# Editing a minibinder against a CheW-like domain

The target was a CheW-like domain-containing protein from Eubacteriales, and the sequence used may be one domain of it. The binding site combined nonpolar side chains on strands with neighboring loops and a helix near the C-terminus.

Target sequence: MGDVSSKQYIDVRLGSNLYGIDIKYIDNIIVMHNITRVPKSQPYFLGVINLRGEIIPIMSLRRKLGLEDDEFTESTRIMIIKPEPSAAPVGLIVDEVNEVITLEEENIEKFNYTDETKADYSEGIGKHGDDLINILNILELIYEKNE

Starting minibinder, 94 residues: NKEEKRKEYIEALKKLMPYIIMFYIMSGDIELAQKIFRQHLAKLYDEEFLEYFDKLMELFAKYLKEEGKENFTHEELKELYKKALEELEKIINQ

In silico complex, binder last:
């Protein structure tokens, strides 16, 4: 059987780092909206937005990955993620969304499933031109250690 | 038929467990979890399913409150969700 993950990813930027998210999990990409805070929530949970009457929870990808805190700009985007059709969508904030890229298996260096991949939610490193792209395990990122 | 549809609804609620639990962990707000999931599920399921979902969330919220804790482990939340689901099954089978 072939590769169970899509070869297509959305390339996103957080600071000087590039990340790939399997395009099959992406429902939509929107500009920033006003975020309403939720008291006593986890630090990476910024709150909720109202998108055309629908309440969407918003998570900071920077905070979840332990990076420097968000600085919102005109390039900032919210990526609406649906891990599975029945799950309520979750918005991830990224500094910038670049493009859809296709990575061949030979251009992806997969990590062993060890403490390293668990710690940063990475499945491996993809090479795209001169860029190195950290492929994110979006299910691990959303569910943390129980998927 | 009615029995087959009920079984489908229960299975759907079982599949929602990891998503509802993780949302509760991140938000700390079970009422917000119910609201967000209900609005999404209303696009996928009929009103009878939503009634089952509402009752399940009421039971889950009740059990969370009865524990009297502000912080739960993931395993504790799974146990309470499963308990709520079992109680729901008893109610709908009466």
């Amino acid at each position: 059987m072939g590769d169970v993950s899509s070869k297509q990813y959305i390339d996103v930027r957080l600071g000087s780092n590039l990340y790939g998210i399997d395009i099959k999990y992406i429902d939509n990409i929107i500009v920033m909206h006003n975020i309403t805070r939720v008291p006593k929530s986890q630090p990476y949970f910024l709150g909720v937005i109202n998108l055309r009457g629908e309440i969407i929870p918003i998570m900071s990808l920077r905070r979840k990955l332990g990076l420097e805190d968000d600085e919102f700009t005109e390039s900032t985007r919210i990526m609406i993620i649906k891990p599975e059709p029945s799950a309520a969508p979750v918005g991830l904030i990224v500094d910038e969304v670049n493009e859809v890229i296709t990575l061949e298996e030979e251009n992806i260096e997969k990590f062993n499933y060890t403490d390293e991949t668990k710690a940063d939610y990475s499945e491996g490193i993809g090479k795209h031109g001169d860029d190195l792209i950290n492929i994110l395990n979006i299910l691990e990122l959303i569910y943390e250690k129980n998927e | 038929n009615k029995e087959e549809k009920r079984k489908e609804y229960i299975e759907a609620l079982k599949k929602l467990m990891p998503y509802i639990i993780m949302f509760y962990i991140m938000s700390g707000d079970i009422e917000l979890a119910q609201k967000i999931f209900r609005q999404h599920l209303a696009k996928l399921y009929d009103e009878e399913f939503l009634e089952y979902f509402d009752k399940l969330m009421e039971l889950f919220a009740k059990y969370l409150k009865e524990e009297g804790k502000e912080n739960f482990t993931h395993e504790e939340l799974k146990e309470l969700y499963k308990k709520a689901l079992e109680e729901l099954e008893k109610i709908i089978n009466q």

All structures and changes in binding described here were predicted, and none was measured.

Two binder helices formed the starting interface. Helix 1 lay against target Tyr44, Phe45, Pro57, Glu84 and Tyr143, while helix 2 covered target Glu54, Ile55 and the loop from Pro85 to Pro89. Each trial edited the working design, meaning the best design up to that point.

## Trial 1: Y45F

Against the working design, the Y45F variant lost on predicted affinity. Binder Tyr45, in a loop, had grazed target Ser86. Without the hydroxyl it made no lasting contact, and the binder docked differently. So marginal a contact did not explain the loss.

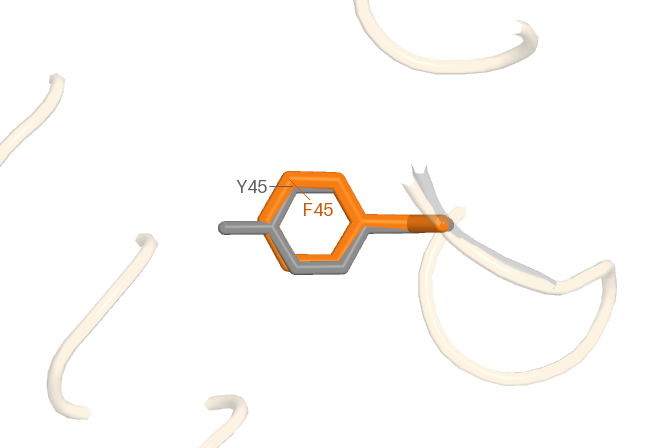
Y45F with the old binder laid onto the new pose, old side chain gray and new orange, and no target residue (blue in other close-ups) near enough to draw. In every panel, a dashed line is a polar contact in that particular model; only those that persist from model to model count as bonds in the text.

## Trial 2: F23Y

F23Y probably impaired binding severely. Phe23 on binder helix 1 had rested on target Phe45 and Pro57, and the variant could not be placed reliably. The added hydroxyl may have crowded this nonpolar patch or been buried without a partner.

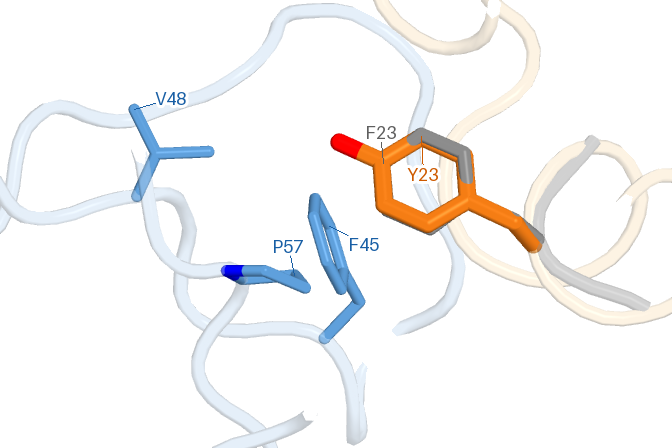
F23Y laid onto the earlier pose, with target Phe45, Val48 and Pro57.

## Trial 3: M22N and H74Q

Much weaker binding was computed for M22N with H74Q. Met22 on helix 1 had lain against target Tyr143 and Glu144, whereas His74 on helix 4 had no stable contact. No dependable pose emerged, and neither edit could be blamed separately.

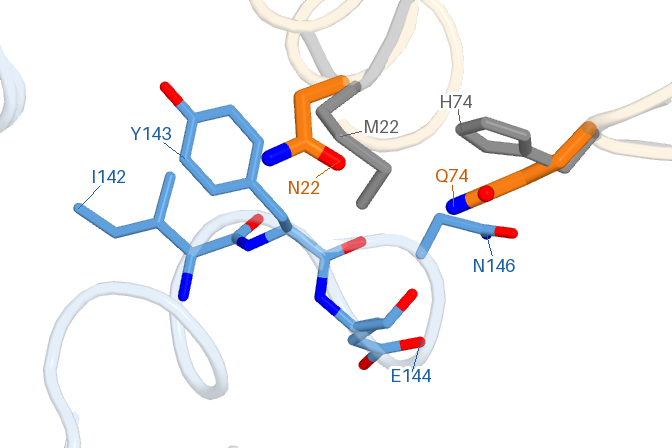
M22N and H74Q laid onto the earlier pose, with target Ile142, Tyr143, Glu144 and Asn146.

## Trial 4: I36M and Y45F

With I36M and Y45F, the binder likely ranked below the working design. Ile36 on helix 2 had covered target Ile55 and Pro57. In an altered pose, Met36 only brushed target Val38 and Val48, and binder Phe45 had no steady partner. Y45F had been unfavorable alone, so the methionine's share was unclear.

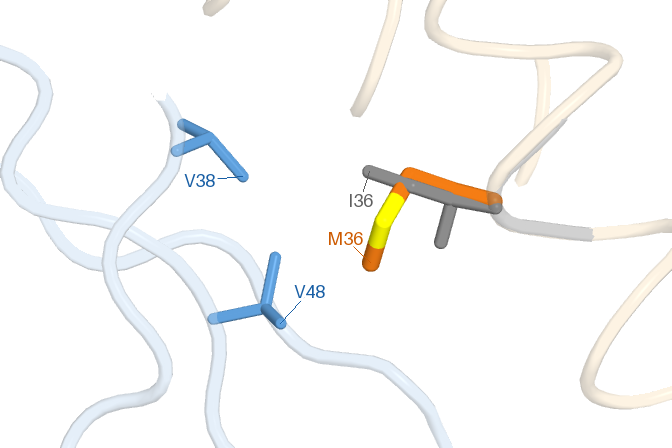
I36M with the old binder laid onto the new pose, beside target Val38 and Val48.

## Trial 5: Y19G and Q39A

Y19G with Q39A appeared highly detrimental to predicted binding. Tyr19 on helix 1 had contacted target Pro83, Ala87 and Tyr143 and hydrogen-bonded to Glu84. Gln39 on helix 2 had lain along target Glu54 and Ile55, hydrogen-bonding to the latter's backbone. Truncating both plausibly removed too much interface, and no reliable pose remained.

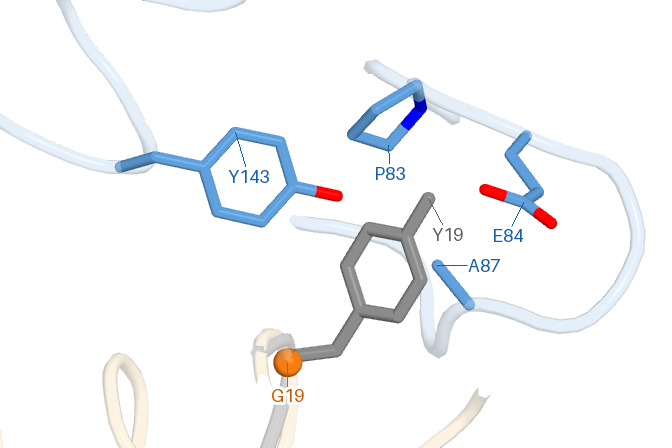
Y19G laid onto the earlier pose, with target Pro83, Glu84, Ala87 and Tyr143.

## Trial 6: Y19D and I25V

Taken together, Y19D and I25V were predicted to disfavor binding. Asp19 still met target Ala87 and hydrogen-bonded to Tyr143, but left Pro83 and Glu84. Val25 on helix 1, like isoleucine, skimmed target Gln42 and Tyr44, and several other contacts rearranged. Losing the ring and bringing a negative charge near target Glu84 were plausible causes, though neither was isolated.

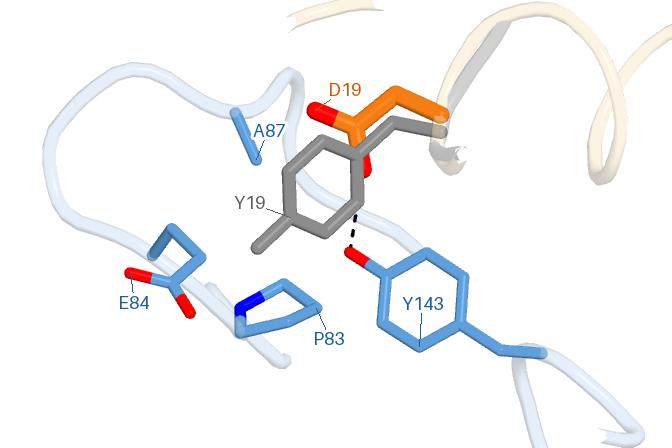
Y19D with target Pro83, Glu84, Ala87 and Tyr143.

## Trial 7: K15R and F37H

Against the working design, the variant with K15R and F37H won by a wide margin on predicted affinity. On helix 1, Lys15 had lacked a steady partner, while Arg15 just reached target Glu84. On helix 2, His37 sat against target Ala88 as phenylalanine had. Binder His40 and Leu44 both gained packing against target Ser86.

Arginine may have complemented the acidic side chain, and the smaller, more polar histidine may have let helix 2 settle against the loop. Their contributions were not separated, and both were carried forward.

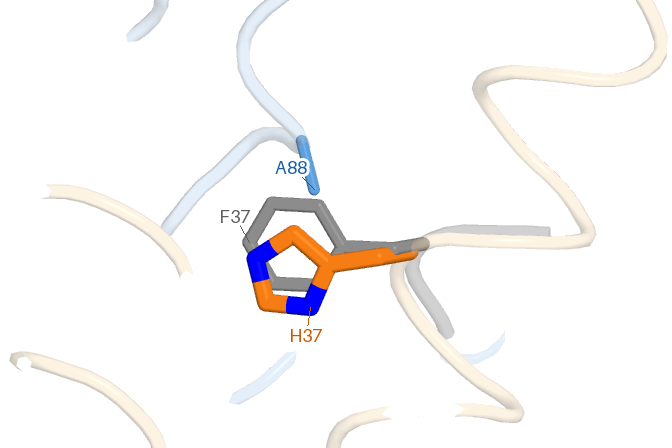
F37H with target Ala88.

## Trial 8: F23I

F23I probably improved binding, according to the prediction. Phe23 had contacted target Phe45 and Pro57, whereas Ile23 kept only Pro57, so added contact did not explain the gain. A compact nonpolar side chain may have fitted better, consistent with the poor result for the larger, more polar tyrosine. F23I joined the working design.

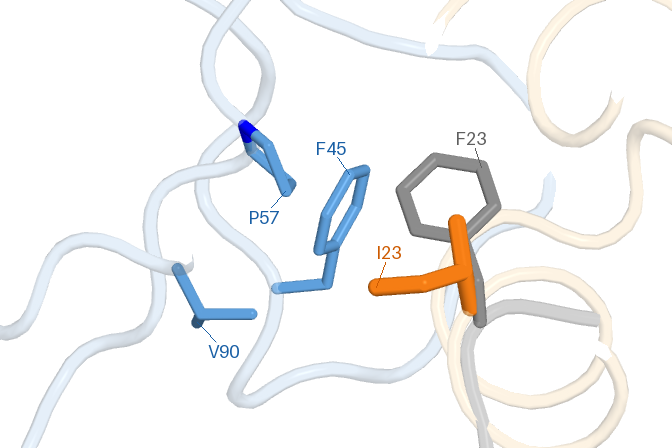
F23I with target Phe45, Pro57 and Val90.

## Trial 9: K78E

Essentially unaltered binding was computed for K78E. Neither lysine nor glutamate at this helix 4 position held a steady target contact, which probably explained why reversing the charge mattered little. The edit was not kept.

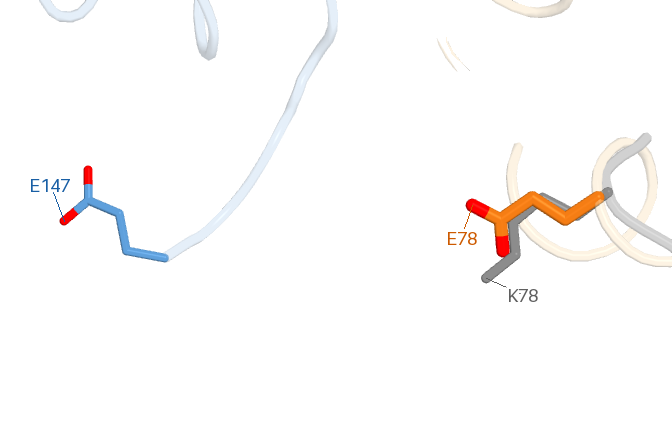
K78E with target Glu147.

## Trial 10: S27T and H74N

With S27T and H74N, the binder likely ranked alongside the working design. Thr27 on helix 1 preserved serine's contact with target Phe45, suggesting room for a methyl group. Binder position 74 traded glancing contacts with target Tyr143, Glu144 and Glu147 for packing against Lys145. Neither edit was retained.

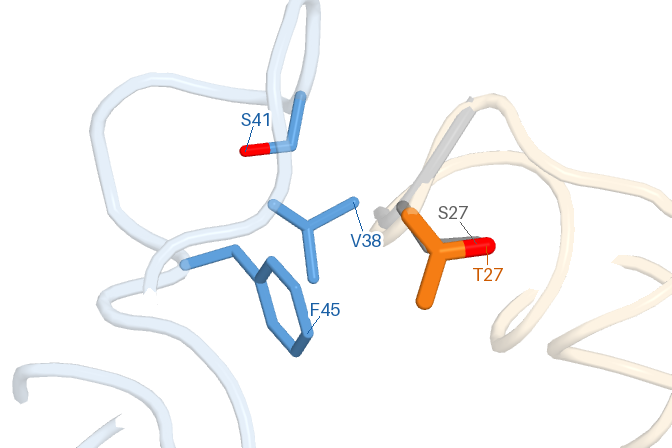
S27T with target Val38, Ser41 and Phe45.

## Trial 11: M22G and I36V

M22G with I36V appeared inconsequential for predicted binding. Gly22 nearly lost contact with target Tyr143, while Val36 held target Ile55 and Pro57 and added Ala88. Either the methionine was dispensable or the valine compensated, so lost methionine packing was an uncertain explanation for trial 3. The working design stood.

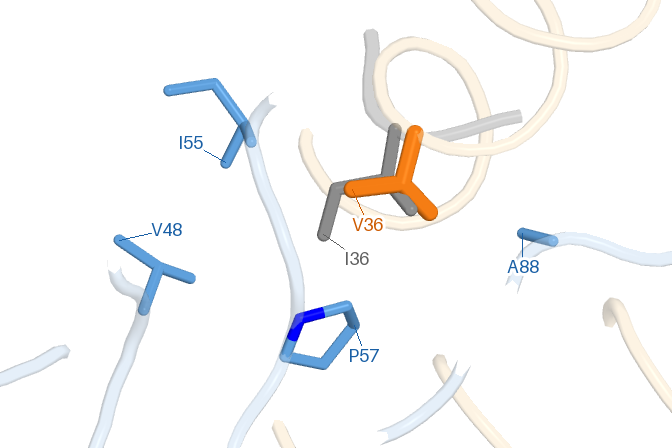
I36V with target Val48, Ile55, Pro57 and Ala88.

## Trial 12: D29R and E75Q

As a pair, D29R and E75Q appeared binding-neutral in the model. Neither original residue had steadily engaged the target. Arg29, in a loop, met target Val38 and hydrogen-bonded to the Pro39 backbone, and Gln75 on helix 4 grazed target Glu147. Binder Leu32 and Met26 lost target Val38 and Ile142, respectively, perhaps offsetting the gains. Both edits were dropped.

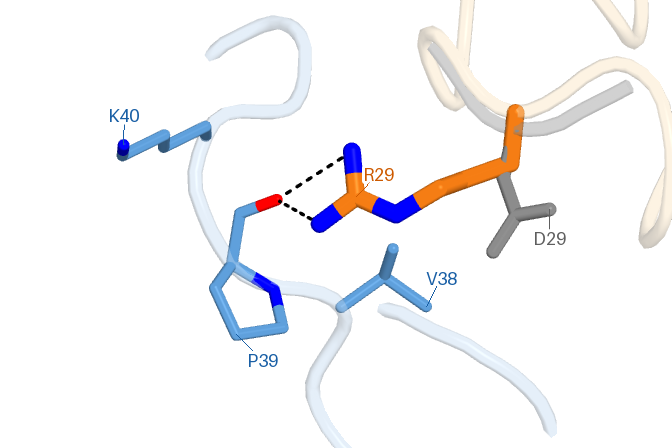
D29R with target Val38, Pro39 and Lys40.

## Trial 13: L41P and K43Q

Against the working design, the variant with L41P and K43Q lost heavily on predicted affinity. The pose changed, binder position 41 brushed target Asn50 instead of Ser86, and Gln43 lacked lysine's salt bridge to target Glu54. Proline may have distorted helix 2, the lost charge pair may have mattered, or both.

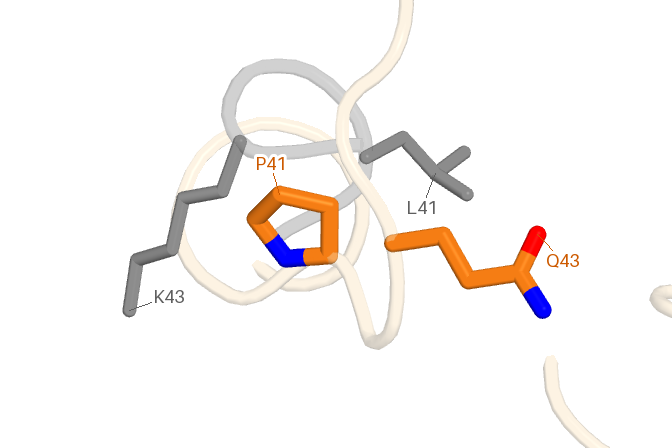
K43Q and L41P with the old binder laid onto the new pose, and no target residue near enough to draw.

## Trial 14: P18S

P18S probably made no difference to binding. Pro18 on helix 1 had skimmed target Tyr143 and Lys145. Ser18 lay against that lysine, and binder Tyr19 gained a hydrogen bond to it. Contacts so near the target's chain end may have been worth little, and the edit was not kept.

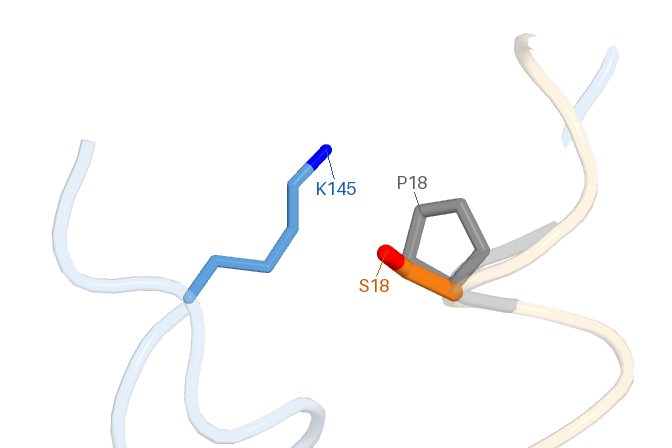
P18S with target Lys145.

## Trial 15: K78Y

Binding computed for K78Y was about unchanged. Tyr78 lightly touched target Lys145 and Asn146, where lysine had made no stable contact. As with glutamate, the position seemed peripheral, and binder Lys78 stayed.

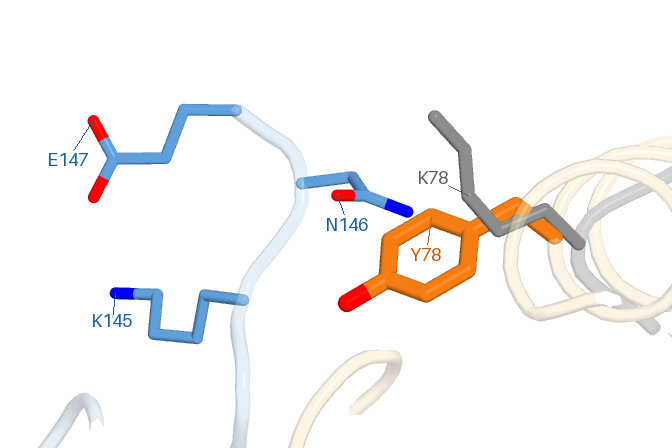
K78Y with target Lys145, Asn146 and Glu147.

## Trial 16: Y19F

With Y19F, the binder likely ranked level with the working design. Phe19 lost the hydrogen bond to target Glu84 but retained packing against Pro83, Glu84, Ala87 and Tyr143. Together with the glycine and aspartate variants, this suggested that the ring mattered more than its hydroxyl. Binder Tyr19 was kept.

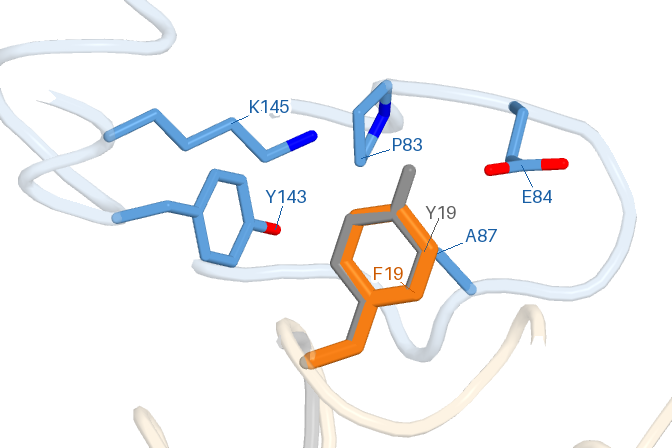
Y19F with target Pro83, Glu84, Ala87, Tyr143 and Lys145.

## Trial 17: S27F and I36F

S27F with I36F appeared strongly detrimental to modelled binding. Both rings kept the old contacts, with Phe27 adding target Val48 and Pro57, and Phe36 adding target Ala88. However, binder Met26, Lys35 and His37 lost target Ile142, Ile55 and Ala88, respectively. Two bulky rings converging on one proline may have kept their neighbors from seating properly.

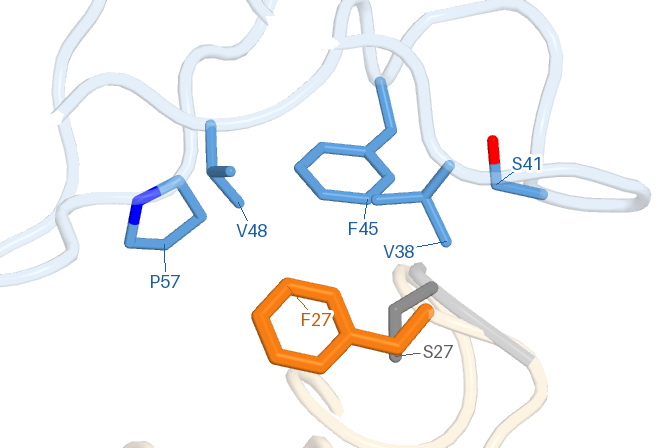
S27F with target Val38, Ser41, Phe45, Val48 and Pro57.

## Trial 18: I36R and K78H

Taken together, I36R and K78H were predicted to disfavor binding sharply. The variant had no trustworthy pose. Since binder position 78 lacked steady contacts and had tolerated other edits, the likelier cause was Arg36, which put a long, charged side chain where isoleucine had covered nonpolar target Ile55 and Pro57.

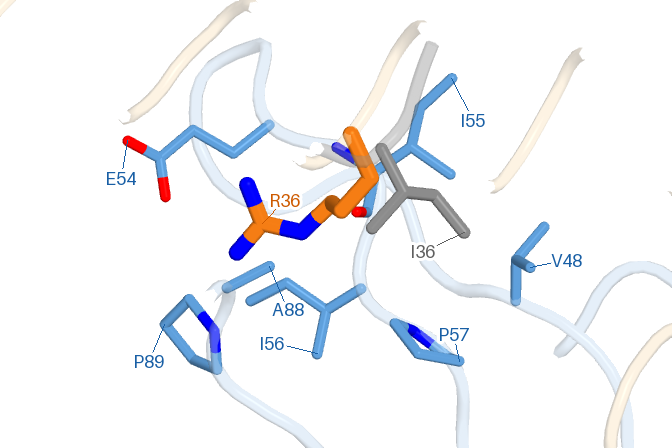
I36R laid onto the earlier pose, with target residues including Val48, Ile55, Pro57 and Ala88.

## Final design: K15R, F23I and F37H

The best design came from trial 8. Its predicted binding was far better than that of the start, and its interface was modelled with confidence. In that model, binder Arg15 formed a salt bridge with target Glu84.

Final sequence: NKEEKRKEYIEALKRLMPYIIMIYIMSGDIELAQKIHRQHLAKLYDEEFLEYFDKLMELFAKYLKEEGKENFTHEELKELYKKALEELEKIINQ

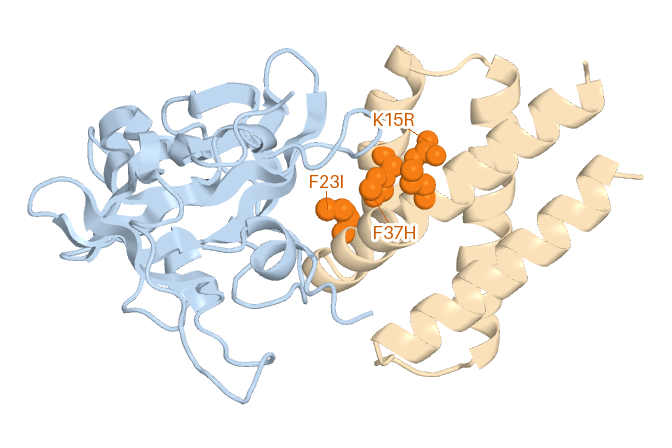
The final complex, with the target pale blue, the binder pale orange and side chains that differ from the start as orange spheres.

## What this target wants from a binder

On helix 1, the predictions favored an aromatic ring at position 19, between target Pro83 and Tyr143, and a compact nonpolar residue at 23, against target Pro57. Small serine or threonine suited position 27 beside target Phe45. Arg15 near target Glu84 and His37 against target Ala88 were favored as a pair. On helix 2, isoleucine or valine suited position 36, over target Ile55 and Pro57.

Binder Met26, Gln39 and His40 supplied hydrogen bonds to the target backbone, and Lys43 paired with target Glu54, although none was tested alone. Added contacts with the target's C-terminal tail brought no predicted gain.

The predictions argued against tyrosine at binder position 23 and phenylalanine at 45. On the less certain evidence of paired edits, they also disfavored losing the ring at 19, bulky rings at 27 and 36, arginine at 36, and proline at 41 combined with loss of the charge at 43.